User: The target is alpha-amylase type B isozyme, from Mesangiospermae.

Target sequence: MWPFPSDRVMQGYAYILTHPGTPCIFYDHFFDWGLKEEIDRLVSIRTRQGIHSESKLQIIEADADLYLAEIDSKVIVKLGPRYDVGHLIPGGFKVVAHGKDYAVWEKI

Starting minibinder sequence: QDFVIILNKNAPKDEREFPPSFLSFLAKLVPVGGKVKIIDEDTGKEVELTVLKKNKDGSYRIKLDDGKEEEELTVPAN

Predicted complex (target, then binder):
Amino acid sequence: MWPFPSDRVMQGYAYILTHPGTPCIFYDHFFDWGLKEEIDRLVSIRTRQGIHSESKLQIIEADADLYLAEIDSKVIVKLGPRYDVGHLIPGGFKVVAHGKDYAVWEKI
Amino acid sequence: QDFVIILNKNAPKDEREFPPSFLSFLAKLVPVGGKVKIIDEDTGKEVELTVLKKNKDGSYRIKLDDGKEEEELTVPAN
């Protein structure tokens, strides 16, 4: 039932915790996989910014090595191995979470 | 319904066995009046957590409802 490969779990959480809809969190990822701090950080961003099931999504870039999206003009999420994305980030955003092949910005 | 939690292979089978730190994390996910749905992956059994109050000391008052019984409890700050 988990839609992401085991080596891309945090990209999966970066996606579902920033995107519209109802996110799902697996108990084992939280306690057994050592991901508690990264997951908690993403949840805090979602709740702090008020992202919810009907938030508005705008895709900035969608390529084989980069997915970049803006949610409610409050959060930007990057997925994929391309790291030279700073020129694509609008002014007034700061990075607030990152890990292997993901990063999240929030509006200042 | 704001969040879904999936209880997979190593998770407790009974909500009374959830670690307090896990309950505190769940209470943080939603505002007062918000709900978290907790689903056992193997059985499909559902428990609903409702956040009743977020106390000034950071602790939470919550309700757990498994469809048969309700239980209210206070959990410590996250």
């Amino acid at each position: 039932m988990w839609p992401f490969p085991s080596d891309r779990v945090m990209q999966g959480y970066a996606y579902i915790l920033t995107h519209p809809g109802t996110p799902c969190i697996f108990y084992d990822h939280f306690f057994d996989w050592g991901l508690k701090e990264e997951i908690d950080r993403l949840v805090s961003i979602r709740t702090r910014q008020g992202i919810h099931s009907e938030s508005k999504l705008q895709i900035i870039e969608a390529d084989a090595d980069l997915y970049l999206a803006e949610i409610d003009s409050k959060v930007i999420v990057k997925l994929g191995p391309r790291y030279d994305v700073g020129h694509l980030i609008p002014g007034g955003f700061k990075v607030v979470a990152h890990g292997k092949d993901y990063a999240v910005w929030e509006k200042i | 319904q704001d969040f879904v939690i999936i209880l997979n292979k190593n998770a407790p089978k009974d909500e009374r066995e959830f670690p307090p730190s896990f309950l505190s994390f769940l209470a943080k996910l939603v505002p007062v009046g918000g709900k978290v749905k907790i689903i056992d992956e193997d059985t499909g059994k559902e428990v609903e957590l409702t956040v009743l109050k977020k106390n000034k000391d950071g602790s939470y008052r919550i309700k757990l409802d498994d469809g048969k019984e309700e239980e209210e409890l206070t959990v410590p700050a996250n």

All structures and binding outcomes here are computer predictions, not measurements.

In round 1, what happens when the binder takes Asn8 to Ala, Asn10 to Ser and Phe22 to Ile?

Model: Predicted binding is much weaker, so the starting design remains the running best. There, binder Asn8 and Asn10 hydrogen-bond to target Asp28, Asn10 also bonds to target Asp32, and Phe22 rests against the target's Tyr27, Phe30 and Phe31. The mutant cannot be placed reliably on the target, so its contacts are unknown.

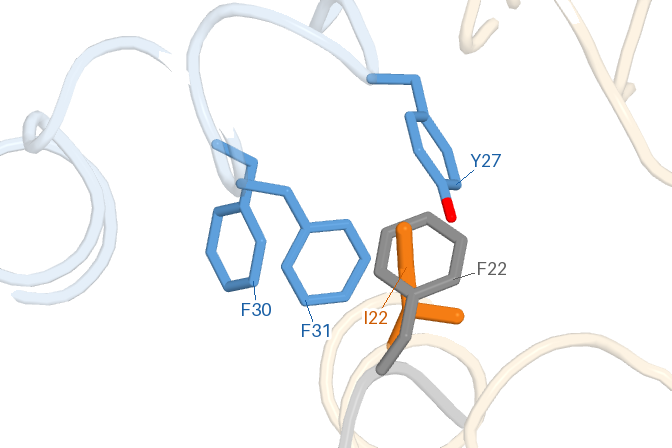
Binder Phe22 to Ile, with the old side chain gray, the new one orange, and target Tyr27, Phe30 and Phe31 blue. These views use one predicted model apiece and draw its polar contacts as dashes; only those that persist from model to model count as bonds in the text.

User: Round 2 tries Phe3 to Trp and Ser21 to Glu. How does it fare?

Model: Predicted binding is stronger, and both mutations enter the running best. On the binder's first strand, Trp3 keeps the old contacts with target Pro23, Ile25 and Arg46, and its larger ring also reaches Leu17 and Val43. In the binder's helix, Ser21 only grazes target Phe31, whereas Glu21 lies against it and forms a salt bridge with target Lys36. Binder Gln1 gains hydrogen bonds too. Either mutation could be responsible.

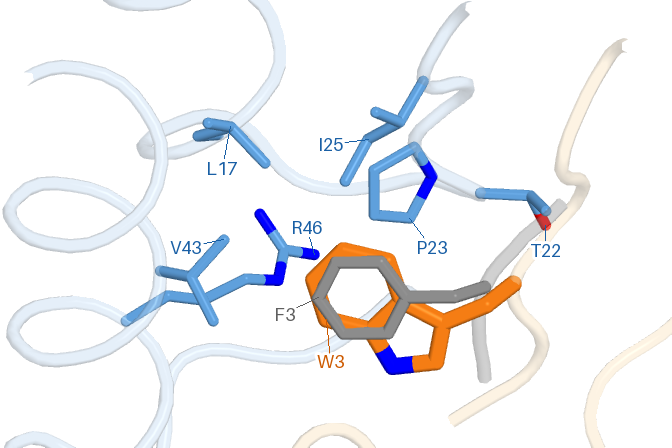
Binder Phe3 to Trp, among target Leu17, Pro23, Ile25, Val43 and Arg46.

User: What about Ile5 to Met, Glu21 to Gln and Phe22 to Glu in round 3?

Model: They weaken predicted binding and are dropped. Binder Met5 extends from target Ile25 to Tyr27 and Phe31, but neutral Gln21 loses the salt bridge. Binder Glu22 hydrogen-bonds to target Tyr27 while losing Phe30, and its charge probably suits this aromatic patch poorly.

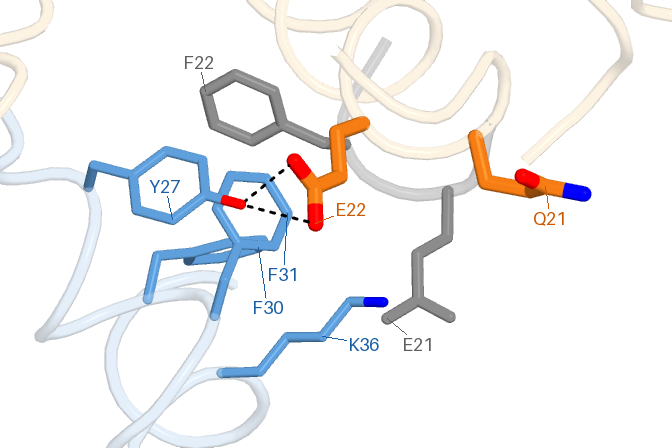
Binder Phe22 to Glu and Glu21 to Gln, with target Tyr27, Phe30, Phe31 and Lys36.

User: Round 4 makes Leu7 to Tyr, Glu21 to Tyr and Phe25 to Val. What follows?

Model: Predicted binding is far weaker, and the running best stands. Binder Tyr7 meets target Tyr27 as leucine does, while Tyr21 keeps target Phe31 but cannot form the salt bridge. In the binder's helix, Phe25 spans target Ile25, Phe30 and Asp40. The smaller valine reaches only Phe30, which may leave a gap.

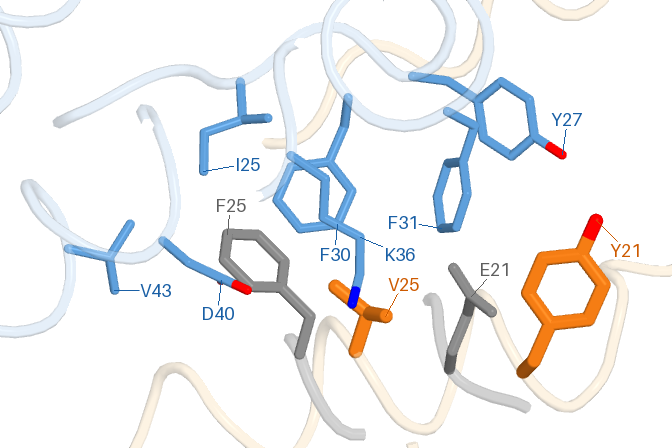
Binder Phe25 to Val and Glu21 to Tyr, near target Ile25, Phe30, Phe31, Lys36 and Asp40.

User: And round 5, with Asn8 to Pro and Phe25 to Val?

Model: The pair gives weaker predicted binding, so neither is kept. Binder Val25 again touches only target Phe30. In the loop after the binder's strand, Pro8 sits against target Tyr27 and Asp28, but it has no donor to replace asparagine's hydrogen bond to the Asp28 backbone.

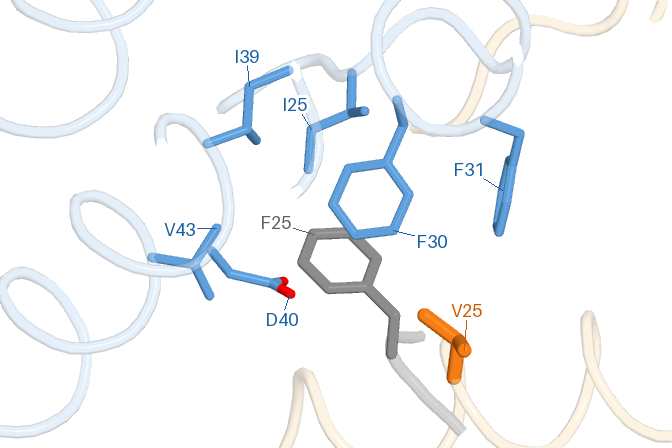
Binder Phe25 to Val, facing target Ile25, Phe30, Asp40 and Val43.

User: What do Val4 to Ala and Lys9 to Phe do in round 6?

Model: Binding is predicted to be weaker, leaving the running best unchanged. Binder Ala4 retains the backbone hydrogen bonds to target Pro23 and Ile25, and position 9 only brushes target Asp28 before and after. The cost may be indirect, since binder Asn10 loses its backbone bond to target Asp28 and its packing against Asp32.

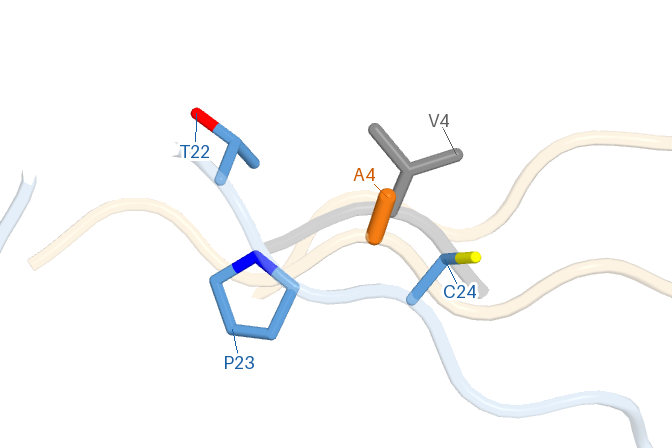
Binder Val4 to Ala, beside target Thr22, Pro23 and Cys24.

User: Round 7 pairs Val4 to Ile with Asn8 to Gly. What is the result?

Model: Predicted binding strengthens, making this the running best. Binder Ile4 keeps the backbone bonds, and its longer side chain reaches target Thr22. Binder Gly8 gives up asparagine's contacts with target Phe26 and Asp28, and Asn10 loses its backbone bond to the latter. The added packing or glycine's backbone freedom may outweigh those losses.

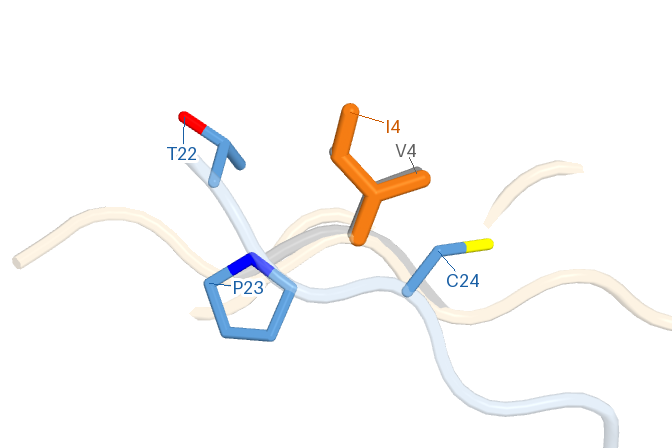
Binder Val4 to Ile, beside target Thr22, Pro23 and Cys24.

User: How does round 8 go, with Asp2 to Glu and Lys28 to Arg?

Model: Predicted binding is about the same, and neither mutation is adopted. Binder Glu2 leans on target Thr22, which the shorter aspartate hardly reaches. Binder Arg28 preserves lysine's positive charge and its salt bridge with target Asp40.

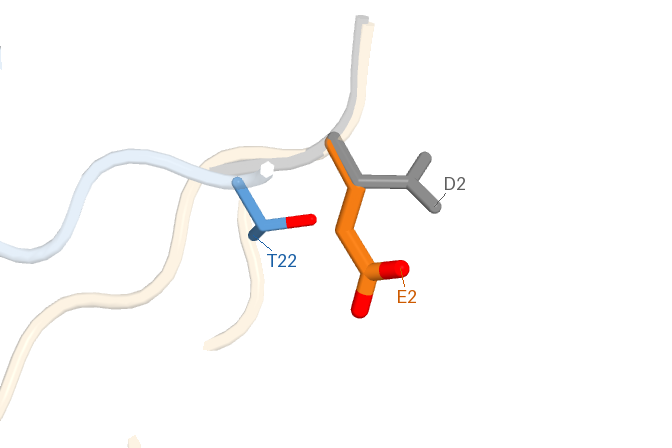
Binder Asp2 to Glu, next to target Thr22.

User: Round 9 brings Asn10 to Tyr and Phe22 to Ile. What happens?

Model: Predicted binding is much weaker, so both are discarded. In the running best, binder Asn10 hydrogen-bonds to target Asp32 and Phe22 covers the target's aromatic patch. No dependable placement emerges for the mutant. Branched isoleucine may be a poor substitute for a flat ring, but as in round 1, position 10 changes too.

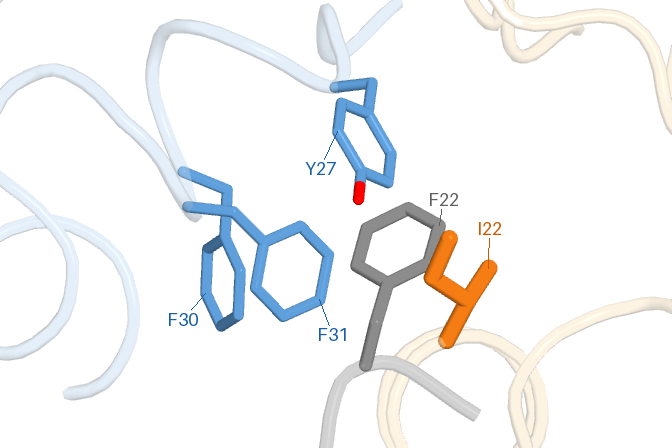
Binder Phe22 to Ile, with target Tyr27, Phe30 and Phe31.

User: What comes of Ile5 to Leu, Ile6 to Leu and Lys28 to Gln in round 10?

Model: They make predicted binding far weaker, and the running best holds. Binder Leu5 rests on target Ile25 and Tyr27, gaining contact, while Leu6 keeps the backbone bonds and the packing against target Cys24 and Phe26. The visible loss is the salt bridge to target Asp40, which neutral Gln28 cannot make. That is a plausible cause, though it is not tested alone.

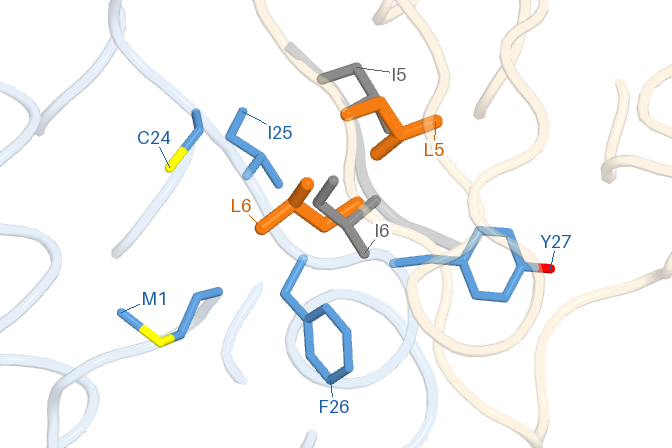
Binder Ile6 to Leu and Ile5 to Leu, along target Cys24, Ile25, Phe26 and Tyr27.

User: Round 11 combines Leu7 to Gly, Phe22 to His and Glu41 to Val. How does it compare?

Model: Predicted binding weakens sharply, and none is kept. Binder Gly7 has no side chain to lay against target Tyr27. Binder His22, more polar than phenylalanine, hydrogen-bonds to that tyrosine but loses target Phe30. Binder Val41 loses glutamate's contact with target Met1, and the Glu21 salt bridge also disappears, so several losses may add up.

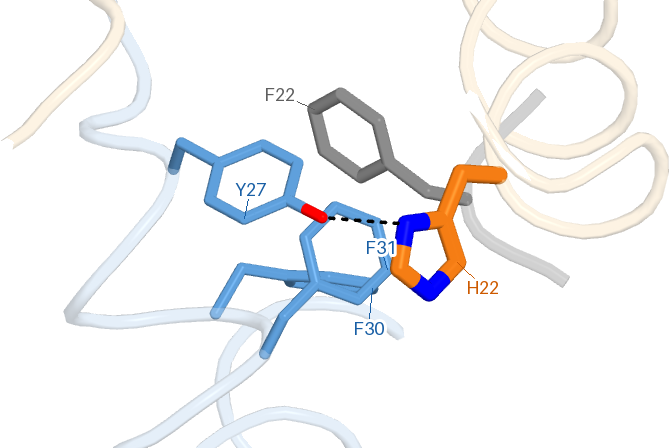
Binder Phe22 to His, against target Tyr27, Phe30 and Phe31.

User: And Pro12 to Leu with Pro19 to Tyr, in round 12?

Model: The prediction is much weaker binding, so the prolines stay. Both binder loop residues lie against target Tyr27, and Pro19 also meets target Phe31. Leu12 makes no lasting contact, and Tyr19 only skims Tyr27. The rigid proline rings probably shape the loop as well as supplying packing.

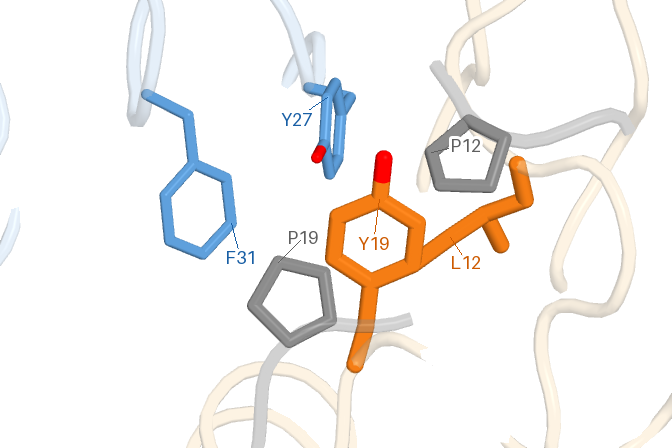
Binder Pro19 to Tyr and Pro12 to Leu, around target Tyr27 and Phe31.

User: Round 13 tries Asp2 to Tyr and Phe25 to Val. What is the outcome?

Model: Predicted binding is far weaker, and the running best is retained. Binder position 2 stays at the fringe of target Thr22 and Pro23. Binder Val25 keeps target Phe30 but loses Ile25, Asp40 and Val43, making the missing ring the likelier cause.

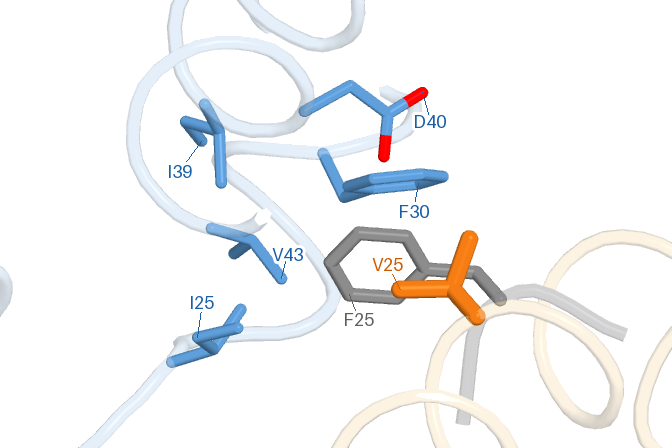
Binder Phe25 to Val, opposite target Ile25, Phe30, Asp40 and Val43.

User: What about Glu15 to Pro, Ser24 to Asn and Lys28 to Arg in round 14?

Model: Binding is predicted to be stronger, and all three join the running best. Their own contacts do not explain it: binder positions 15 and 24 have no persistent target contact before or after, and Arg28 keeps the bridge to target Asp40, as in round 8. Elsewhere, binder Ile4 gains target Cys24, and the Gly8 and Asn10 backbones bond to target Asp28. Proline may help by steadying the binder's loop.

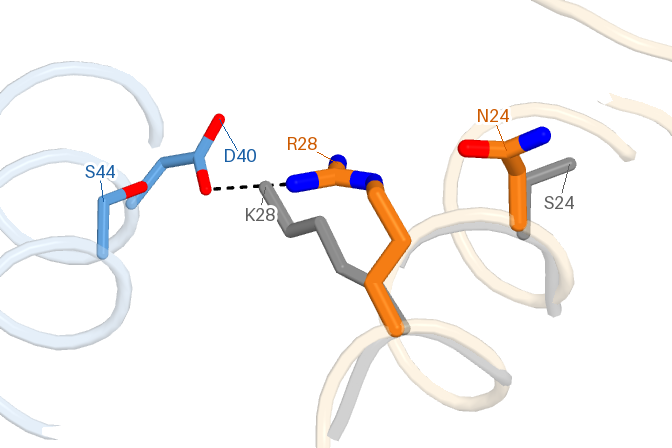
Binder Lys28 to Arg and Ser24 to Asn, near target Asp40 and Ser44.

User: Round 15 makes Phe18 to Leu, Glu21 to Asp and Phe25 to Leu. How does it do?

Model: Predicted binding comes out weaker, so these are set aside. Binder Leu18 still touches target Tyr27, and Asp21 keeps the bridge to target Lys36. Binder Leu25 holds target Phe30, Asp40 and Val43 but loses Ile25, while binder Trp3 slips off Val43. Leucine may fill this space less completely than phenylalanine.

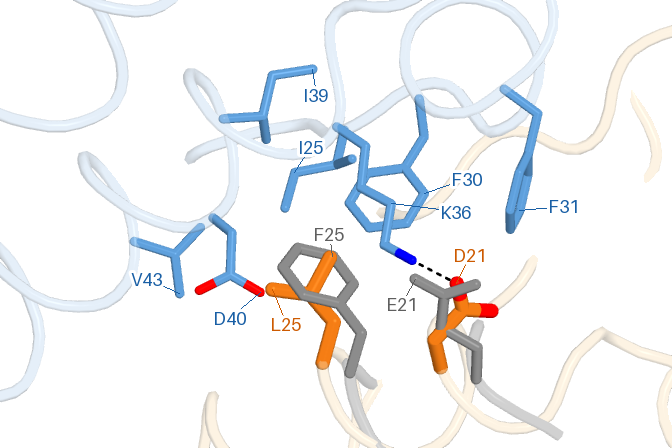
Binder Phe25 to Leu and Glu21 to Asp, with target Ile25, Phe30, Lys36, Asp40 and Val43.

User: What do Ile4 to Met and Leu29 to Asp give in round 16?

Model: They give much weaker predicted binding and are not carried forward. Binder Met4 makes the same contacts as isoleucine. Binder Asp29 gains a hydrogen bond to target Thr47, but puts a charge against target Val43 in place of nonpolar leucine. Stripping water from that charge probably costs more than the bond returns.

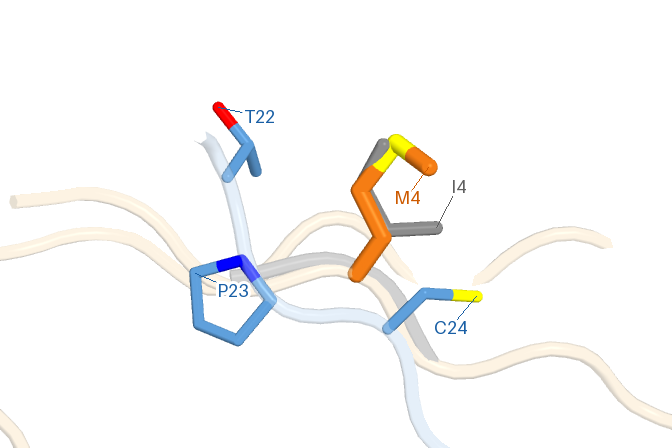
Binder Ile4 to Met, alongside target Thr22, Pro23 and Cys24.

User: Round 17 has Asp2 to Tyr, Trp3 to Phe and Pro19 to Ser. What is predicted?

Model: Predicted binding is far weaker, so the running best stays. Binder Tyr2 remains peripheral, and Phe3 touches the same target residues as tryptophan. However, binder Ser19 loses proline's packing against target Tyr27 and Phe31, and Gln1 loses hydrogen bonds to target Gly21 and Arg46. Either loss could matter.

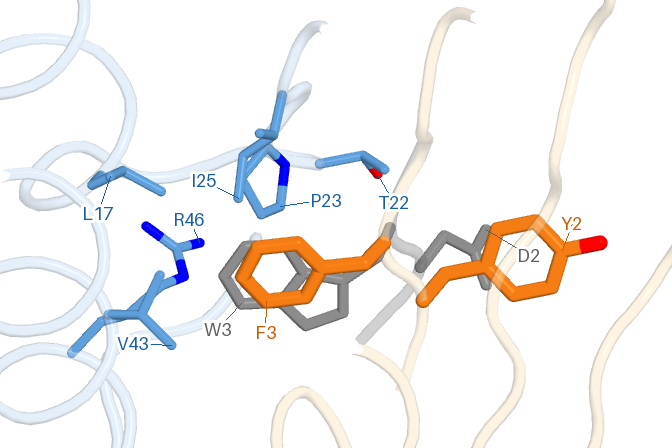
Binder Trp3 to Phe and Asp2 to Tyr, among target Leu17, Thr22, Pro23, Ile25, Val43 and Arg46.

User: And round 18, with Trp3 to Phe, Gly8 to Asn and Glu21 to Ser?

Model: These greatly weaken predicted binding, and none is adopted. Here binder Phe3 loses target Leu17 and Val43, and Ser21 loses the bridge to target Lys36. Binder Asn8 still hydrogen-bonds to target Asp28. Binder Gln1 again loses its bonds to target Gly21 and Arg46, suggesting that tryptophan helps position the start of the chain.

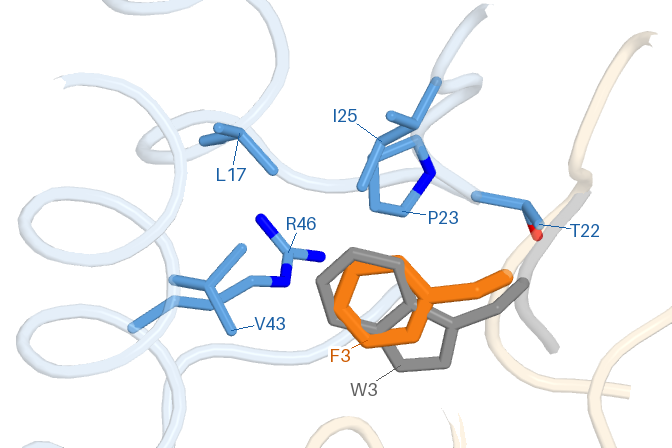
Binder Trp3 to Phe, with target Leu17, Pro23, Ile25, Val43 and Arg46.

User: Which design is best overall?

Model: It is the design from round 14: QDWIIILGKNAPKDPREFPPEFLNFLARLVPVGGKVKIIDEDTGKEVELTVLKKNKDGSYRIKLDDGKEEEELTVPAN

Its predicted binding is much stronger than the starting design's, and its interface is modelled with confidence. It carries Phe3 to Trp, Val4 to Ile, Asn8 to Gly, Glu15 to Pro, Ser21 to Glu, Ser24 to Asn and Lys28 to Arg.

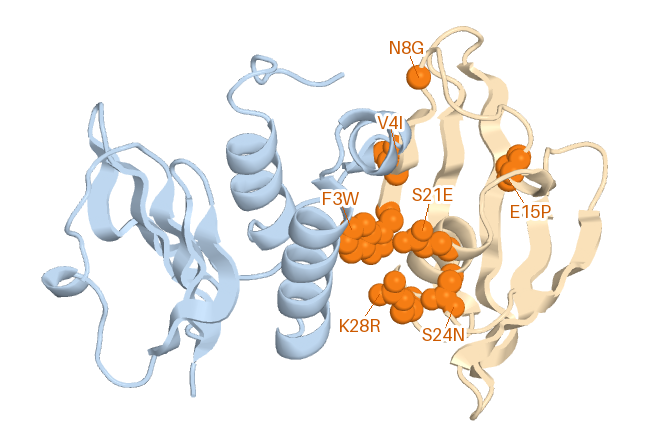
The whole final complex, with the target pale blue, the binder pale orange and the side chains that differ from the start as orange spheres.

User: What does this target want from a binder?

Model: The predictions favor a binder strand whose backbone, at positions 4 and 6, pairs with target Pro23, Ile25 and Tyr27. Large nonpolar side chains accompany it: Trp3 reaching target Leu17 and Val43, and Ile4 against target Thr22 and Cys24. Binder Gln1 adds hydrogen bonds at one end, while the Gly8 and Asn10 backbones meet target Asp28 at the other.

They also favor covering the target's Tyr27, Phe30 and Phe31, using binder Leu7, Pro12, Pro19 and the helix rings Phe22 and Phe25, with Leu29 on target Val43. Complementary charges border this patch: an acid at binder position 21 for target Lys36, and a base at 28 for target Asp40.

Because the mutations come in groups, each position's preference is an inference. With that limit, the predictions argue against shrinking binder Trp3 or Phe25, replacing Phe22 with a branched or polar residue, removing Pro12 and Pro19, neutralizing either salt bridge, or placing an acid at position 29.